Comparing antibody variants against a Chryseobacterium acyl carrier protein

The target is an acyl carrier protein from Chryseobacterium: MENNNPFLKVSDIKDLIRHLSDELNKRDDAEVVEFEVDLYWNIMDEELYNPYDEPGGFTMGSLTEDWEFLQKVVMGERQMIDYDLYKLASILKFLGKSNIIQKE

The starting antibody Fv, with each chain numbered sequentially, is: VH: QVQLVQSGAEVKKPGASVKVSCKASGYTFTKFGMHWVRQAPGQGLEWMGRISAKYGLTKYAPRLQDRVTMTRDTSTSTVYMELSSLRSEDTAVYYCARIWLTGGDYNDYWGQGTTVTVSS VL: DVVMTQSPLSLPVTLGQPASISCKSSQSLLSSEGFTWLNWFQQRPGQSPRRLIYEGSNRDSGVPDRFSGSGSGTDFTLKISRVEAEDVGVYYCMQTYLKPYTFGQGTRLEIK

A model of the two together, with the target as the first chain:
Amino acid sequence: MENNNPFLKVSDIKDLIRHLSDELNKRDDAEVVEFEVDLYWNIMDEELYNPYDEPGGFTMGSLTEDWEFLQKVVMGERQMIDYDLYKLASILKFLGKSNIIQKE
Amino acid sequence: QVQLVQSGAEVKKPGASVKVSCKASGYTFTKFGMHWVRQAPGQGLEWMGRISAKYGLTKYAPRLQDRVTMTRDTSTSTVYMELSSLRSEDTAVYYCARIWLTGGDYNDYWGQGTTVTVSS
Amino acid sequence: DVVMTQSPLSLPVTLGQPASISCKSSQSLLSSEGFTWLNWFQQRPGQSPRRLIYEGSNRDSGVPDRFSGSGSGTDFTLKISRVEAEDVGVYYCMQTYLKPYTFGQGTRLEIK
Repeated sequence: MENNNPFLKVSDIKDLIRHLSDELNKRDDAEVVEFEVDLYWNIMDEELYNPYDEPGGFTMGSLTEDWEFLQKVVMGERQMIDYDLYKLASILKFLGKSNIIQKE
Repeated sequence: QVQLVQSGAEVKKPGASVKVSCKASGYTFTKFGMHWVRQAPGQGLEWMGRISAKYGLTKYAPRLQDRVTMTRDTSTSTVYMELSSLRSEDTAVYYCARIWLTGGDYNDYWGQGTTVTVSS
Repeated sequence: DVVMTQSPLSLPVTLGQPASISCKSSQSLLSSEGFTWLNWFQQRPGQSPRRLIYEGSNRDSGVPDRFSGSGSGTDFTLKISRVEAEDVGVYYCMQTYLKPYTFGQGTRLEIK
């Protein structure tokens, strides 16, 4: 018996990132989004994708700390690494709450 | 042969402003950020802030935030630091520096320094 | 602000002997990604600074292997295994964990 897991293509991810960039380009480059909240709860990674049990533990993240470290990449002070994807996900989730793409 | 060449020495009176330039060559200017660091006579190093060459985004040390402005011109590969409302304690050598924080791919490079003297 | 405290502030050393410089931070410089946001710089007399060590313990390209960095969390050490005449200058630790980035006060190394 063979199991075929769903997959994603890296080219499709690139296309999605381009679409997001196009949407953000409709906004003024000087526009800012304020962090009105900061601390958030995470489910521990080993429990995150287990839908069969309640999570046993939580960690606390900080949106402003995540952004500060991501800004080192933006500022040309370091290269992006895989763990930055975790931080970017927290920022994108916050931006989704802020309706940055859909104005009304 | 990365080079950072700064503008010449300045003598200023209290209350004036100074603008120091830092011309970069020998690398892709927009790939790297630029820091400004100053050193008062006989004293240690003080980080003043940084600017992204690609985006012009700035972050300043809080104690200087309301007096410092950093800009860049990508067409001339030059960054500028302007300090306003000068005081005698702003007398220092001012450095621009390209600093890479992680990994060993890129050494740091510093300008030669610009002496700014503030005296009445 | 993260306070960086160096000791000693003055370090006379006999040529060919080891030297050790301490740097302590007011909070941990180890990020959740495993980076240690601590750097060591050298400033020779009359010159601009030059980075020797990044990420707590890694030498930059062109830095002699007699220089080594070590430490964890809040306590860091720069060692020179055999001091040479060209090592005269001031040594600074610098944290790049949180803005504003901050330097230690400096340690002046001199040959006695």

All structures and outcomes here are computed, not measured, with each effect judged by comparing predicted interfaces.

The first step combines heavy Arg50Lys in CDR-H2 with heavy Trp100Pro in CDR-H3, and the modelled interaction gets weaker. Neither the start nor this variant is placed reliably on the target, so contacts cannot explain why. Lysine keeps the positive charge, whereas proline removes a large aromatic ring and restricts the backbone. The starting design remains the current lead.

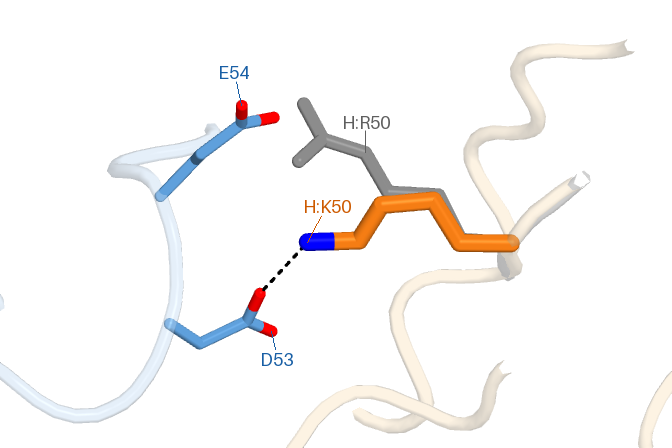
Heavy Arg50Lys is shown with the old binder laid onto the new pose, the old side chain gray, the new one orange, and target Asp53 and Glu54 blue. In every panel, a dashed line is a polar contact in that particular model; the text follows the consensus of the predictions, so the two can differ.

Heavy Phe32Val, in CDR-H1, weakens the modelled interaction. A small branched side chain replaces an aromatic ring and might support the loop less well, although there is no dependable pose to check this against.

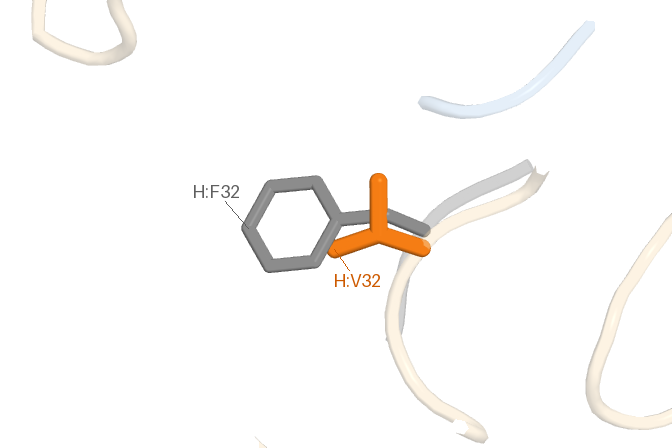
Heavy Phe32Val is overlaid in the new pose, with no target residue close enough to draw.

With heavy Gly33Leu in CDR-H1 and light Glu33Met in CDR-L1, the predicted interaction is weaker. One replacement adds bulk where there was no side chain, and the other removes a negative charge. The binding geometry is uncertain, and either could be responsible.

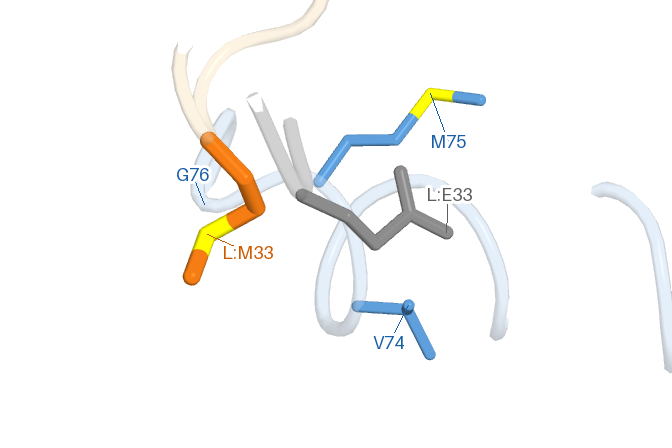
Light Glu33Met is overlaid in the new pose beside target Val74, Met75 and Gly76.

Pairing light Trp37Phe in CDR-L1 with light Lys99Thr in CDR-L3 lowers the modelled strength. The aromatic side chain shrinks and loses its hydrogen-bond donor, while a long, positive side chain becomes short and neutral. No trustworthy contacts are available to connect either change to the loss.

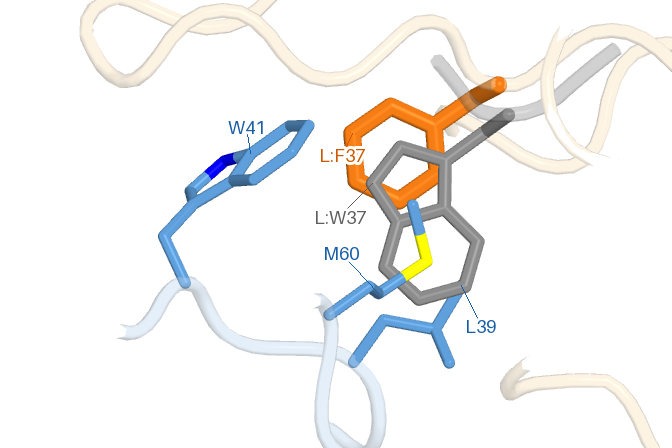
Light Trp37Phe is overlaid in the new pose near target Leu39, Trp41 and Met60.

The next step makes heavy Gly33Ile and, in CDR-L3, light Tyr97Leu. The modelled interaction weakens, with the pose still unsettled. Isoleucine allows fewer backbone shapes than glycine, and leucine lacks tyrosine's ring and hydroxyl, so both offer possible explanations.

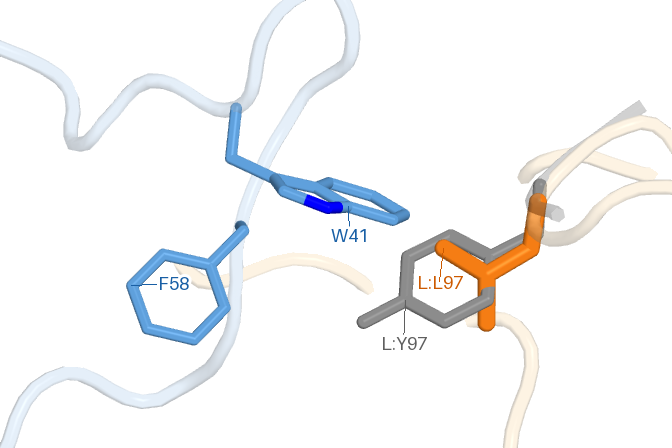
Light Tyr97Leu is overlaid in the new pose with target Trp41 and Phe58.

Heavy Ile99Arg gives a weaker modelled interaction. Putting a long, charged side chain in place of a hydrophobic one near the base of CDR-H3 may disturb the loop, but the complex is too uncertain to confirm that.

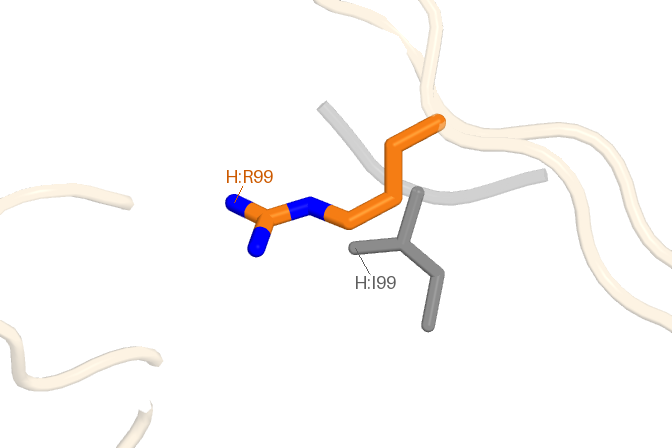
Heavy Ile99Arg is overlaid in the new pose, with no target residue in drawing range.

When light Phe35Ile and light Trp37Phe are made together, the predicted interaction loses strength. Both reduce the aromatic surface of CDR-L1. Without a credible placement on the target, the loss cannot be traced to a contact.

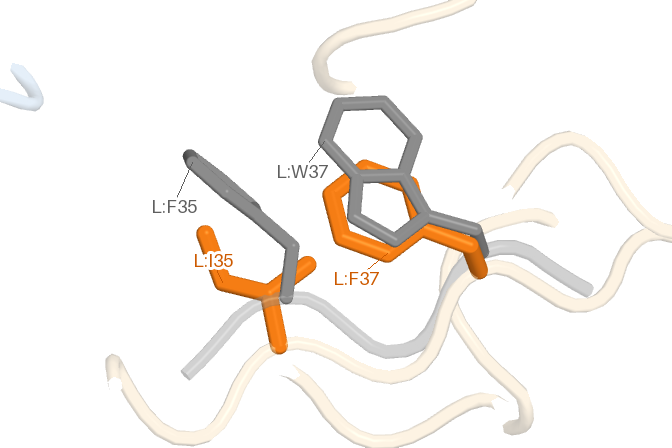
Light Trp37Phe and light Phe35Ile are overlaid in the new pose, with no target residue near enough to show.

Heavy Trp100Leu with heavy Thr102Asp leaves the modelled interaction weaker. CDR-H3 gives up a broad ring and acquires a negative charge, and the doubtful pose does not reveal which matters. The current lead is still the starting design.

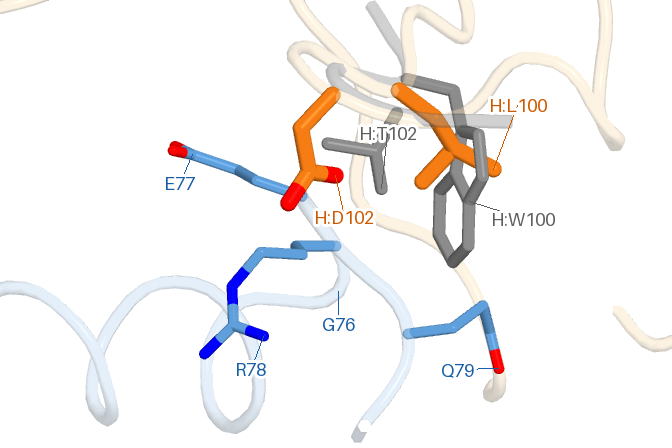
Heavy Trp100Leu and heavy Thr102Asp appear with target Gly76, Glu77, Arg78 and Gln79.

After heavy Gly33Gln and light Lys99Arg, the modelled interaction is weaker and the placement remains unreliable. Arginine preserves the charge at light position 99. Leucine, isoleucine and glutamine at heavy position 33 have all accompanied losses, which suggests a preference for glycine, though none is tested alone.

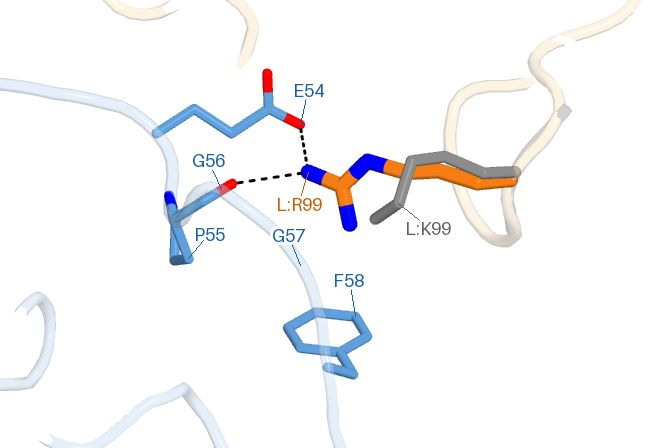
Light Lys99Arg is overlaid in the new pose alongside target Glu54 through Phe58.

Light Ser32Met, in CDR-L1, makes the modelled interaction stronger. The antibody now adopts a credible pose, in which light Met32 rests against Tyr83 in a target helix. Methionine is longer and less polar than serine, and its flexible, sulfur-containing side chain suits an aromatic neighbor, so this contact plausibly helps anchor the loop. The variant becomes the current lead.

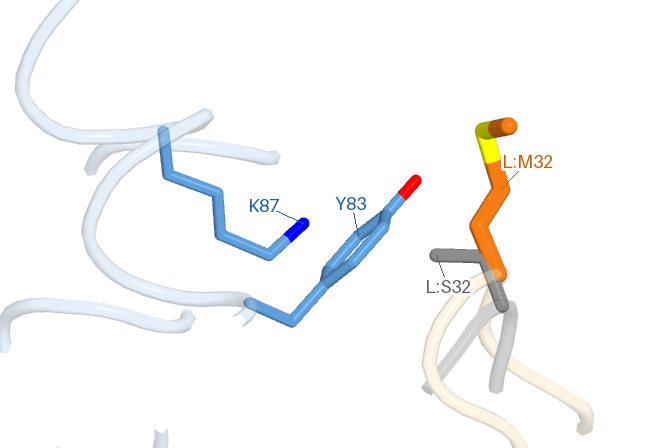
Light Ser32Met appears with target Tyr83 and Lys87.

Combining heavy Leu101Arg in CDR-H3 with light Trp37Leu makes the modelled interaction far weaker. In the current lead, heavy Leu101 lies against target Lys72 and Glu77 and shares a backbone hydrogen bond with the latter, while light Trp37 contacts target Phe69, Lys72 and Arg78. The variant has no reliable pose. Arginine may be repelled by target Lys72, and leucine probably cannot cover the surface that tryptophan spans. Neither replacement is kept.

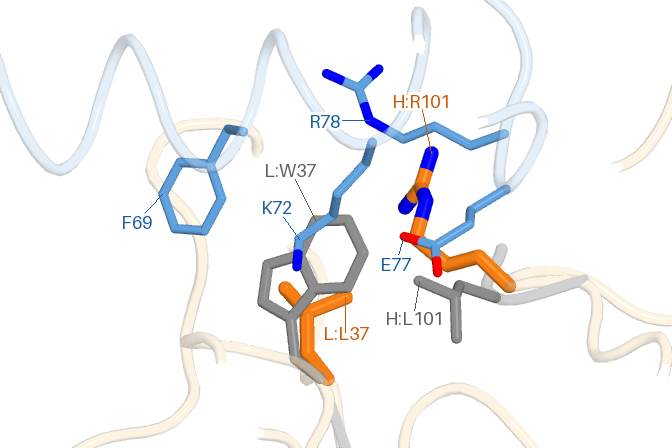
Heavy Leu101Arg and light Trp37Leu are laid onto the earlier pose with target Phe69, Lys72, Glu77 and Arg78.

Heavy Ser52Met in CDR-H2 and light Trp37Asp together bring a large drop in predicted strength. Heavy Ser52 sits against target Met75 in the current lead, where a longer side chain might be crowded. Aspartate at light position 37 could in principle complement target Lys72 and Arg78, but it offers no ring to meet them or target Phe69. These remain inferences, because the variant cannot be placed with confidence, and it is set aside.

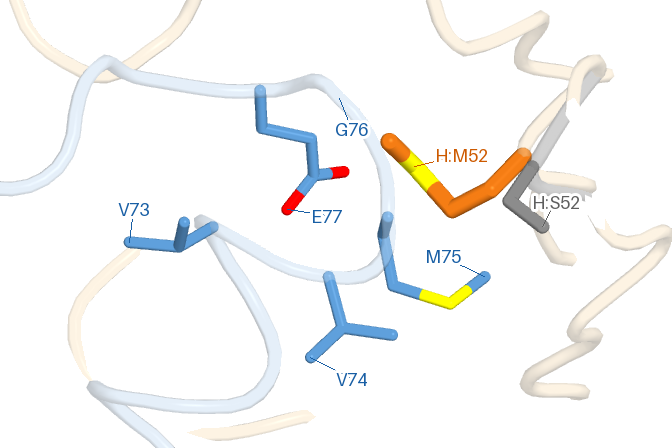
Heavy Ser52Met is laid onto the earlier pose beside target Val73 through Glu77.

With heavy Lys59Tyr in CDR-H2 and light Phe35Ile, the modelled interaction gets stronger. The replaced residues' own contacts do not explain this: heavy Lys59 leans on target Met75 whereas tyrosine finds no steady partner, and light Ile35 only grazes target Ile81, against which phenylalanine was packed. Elsewhere, heavy Leu57 gains contact with target Met75, and light Lys99 settles against target Glu68. A small shift in how the antibody sits may account for the gain. Both replacements enter the current lead.

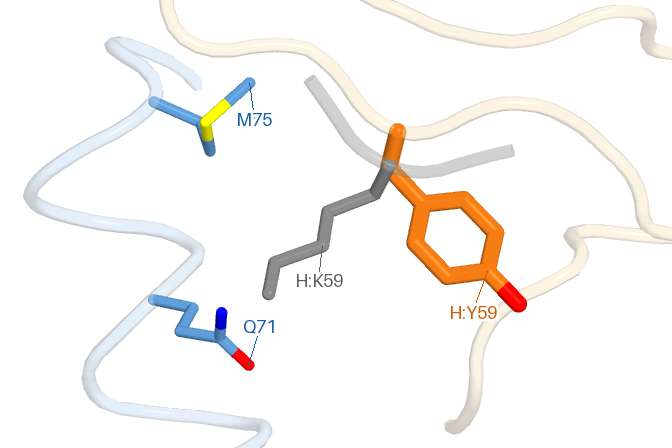
Heavy Lys59Tyr appears with target Gln71 and Met75.

Heavy Tyr59Lys, which restores the original residue, comes with light Lys99Thr, and the predicted interaction strengthens. Heavy Lys59 just brushes target Glu68 and Met75. At light position 99, threonine keeps the backbone hydrogen bond to target Glu68 and adds a hydrogen bond to that residue, but gives up lysine's salt bridge and packing there, along with its hydrogen bond to target Gln71. A short polar side chain may fit this helix better, though the contacts alone do not settle it and neither replacement is isolated. Light Lys99Thr was earlier part of a losing pair, so its companion or background seems to matter. This variant becomes the current lead.

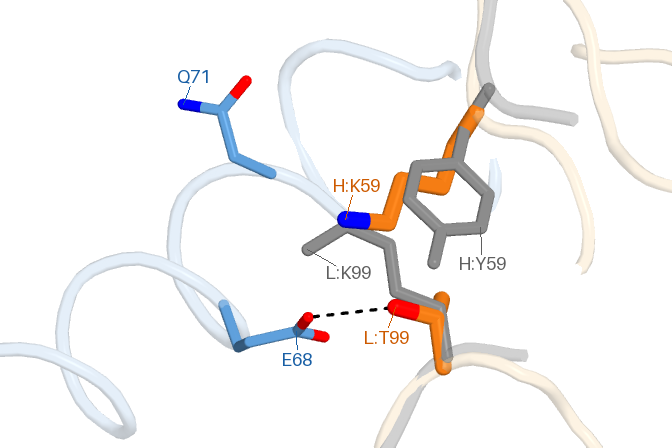
Light Lys99Thr and heavy Tyr59Lys appear with target Glu68 and Gln71.

The step joining heavy Trp100His and light Tyr97Ile weakens the modelled interaction greatly. Tryptophan spans the target loop from Gly76 to Gln79, whereas the smaller histidine reaches only Glu77 and Arg78. Light Ile97 retains the contact with target Phe69 and the backbone hydrogen bond to target Lys72, but loses tyrosine's packing and hydrogen bond with target Glu65. A new hydrogen bond from heavy Tyr106 to target Gln79 apparently cannot make up for the lost coverage. The current lead stays as it is.

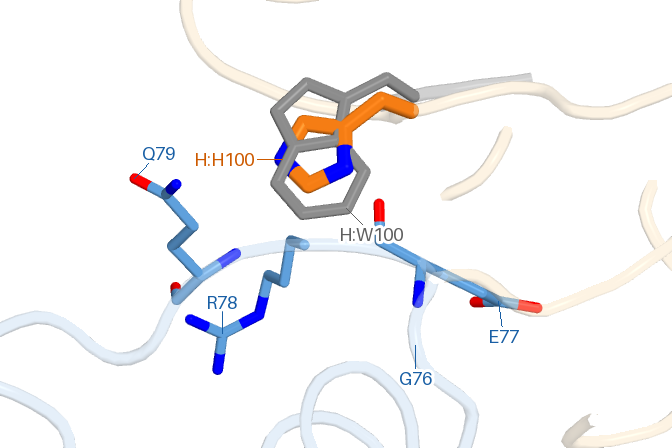
Heavy Trp100His appears with target Gly76, Glu77, Arg78 and Gln79.

Heavy Phe32Val plus light Ser31Met in CDR-L1 yields a weaker modelled interaction. Serine and methionine both contact target Phe69, so the longer side chain finds no new partner. Heavy Phe32 lightly touches target Met75 and Gly76, while valine skims only Gly76, and neighboring heavy Gly33 loses its backbone hydrogen bond with target Met75. Since heavy Phe32Val is also unfavorable alone in the starting design, the ring may help hold CDR-H1 in shape. Both replacements are dropped.

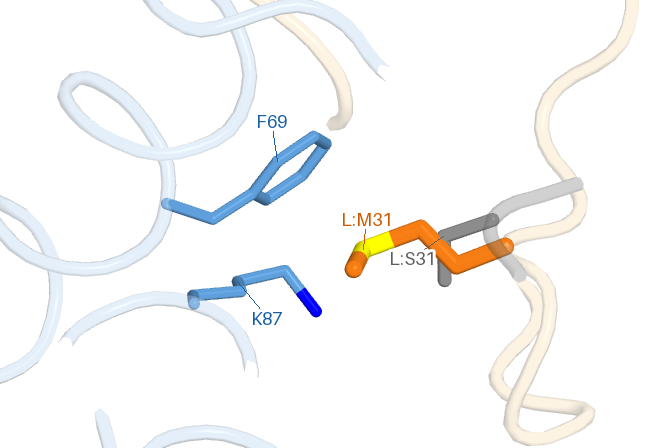
Light Ser31Met appears with target Phe69 and Lys87.

The best design overall carries light Ser32Met, light Phe35Ile and light Lys99Thr, with the heavy chain as it began. Its modelled interaction is far stronger than that of the start, and its interface is predicted with moderate confidence.

Its sequence is: VH: QVQLVQSGAEVKKPGASVKVSCKASGYTFTKFGMHWVRQAPGQGLEWMGRISAKYGLTKYAPRLQDRVTMTRDTSTSTVYMELSSLRSEDTAVYYCARIWLTGGDYNDYWGQGTTVTVSS VL: DVVMTQSPLSLPVTLGQPASISCKSSQSLLSMEGITWLNWFQQRPGQSPRRLIYEGSNRDSGVPDRFSGSGSGTDFTLKISRVEAEDVGVYYCMQTYLTPYTFGQGTRLEIK

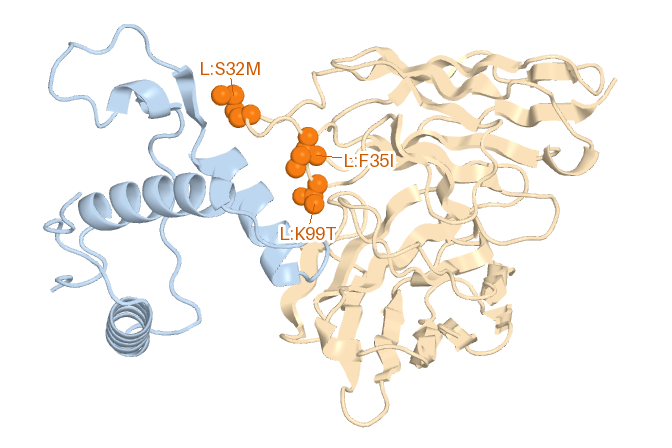
The whole final complex shows the target in pale blue, the binder in pale orange, and side chains that differ from the start as orange spheres.

The predictions favor a binder that covers the target's helical face from Glu65 to Met75 and the loop that follows. Broad aromatic side chains suit three positions: heavy Trp100 across that loop, light Trp37 against target Phe69, Lys72 and Arg78, and light Tyr97 at target Glu65 and Phe69. Target Glu77 is met by positive charge and hydrogen bonds, through a salt bridge with heavy Arg50 and bonds with heavy His35, light Tyr101 and the backbone of hydrophobic heavy Leu101. Near target Met75, the models favor small residues at heavy Gly33 and Ser52, with a ring retained at heavy Phe32.

Toward target Tyr83, the preferred arrangement is a flexible, nonpolar light Met32 beside acidic light Glu33, which pairs with target Lys87. Light Thr99 supplies a compact hydrogen-bonding partner for target Glu68. The predictions argue against shrinking the central aromatics, adding bulk at heavy positions 33 and 52, or putting arginine at heavy positions 99 and 101. Most of these cautions come from paired replacements, and among the retained changes only light Ser32Met shows a predicted benefit on its own.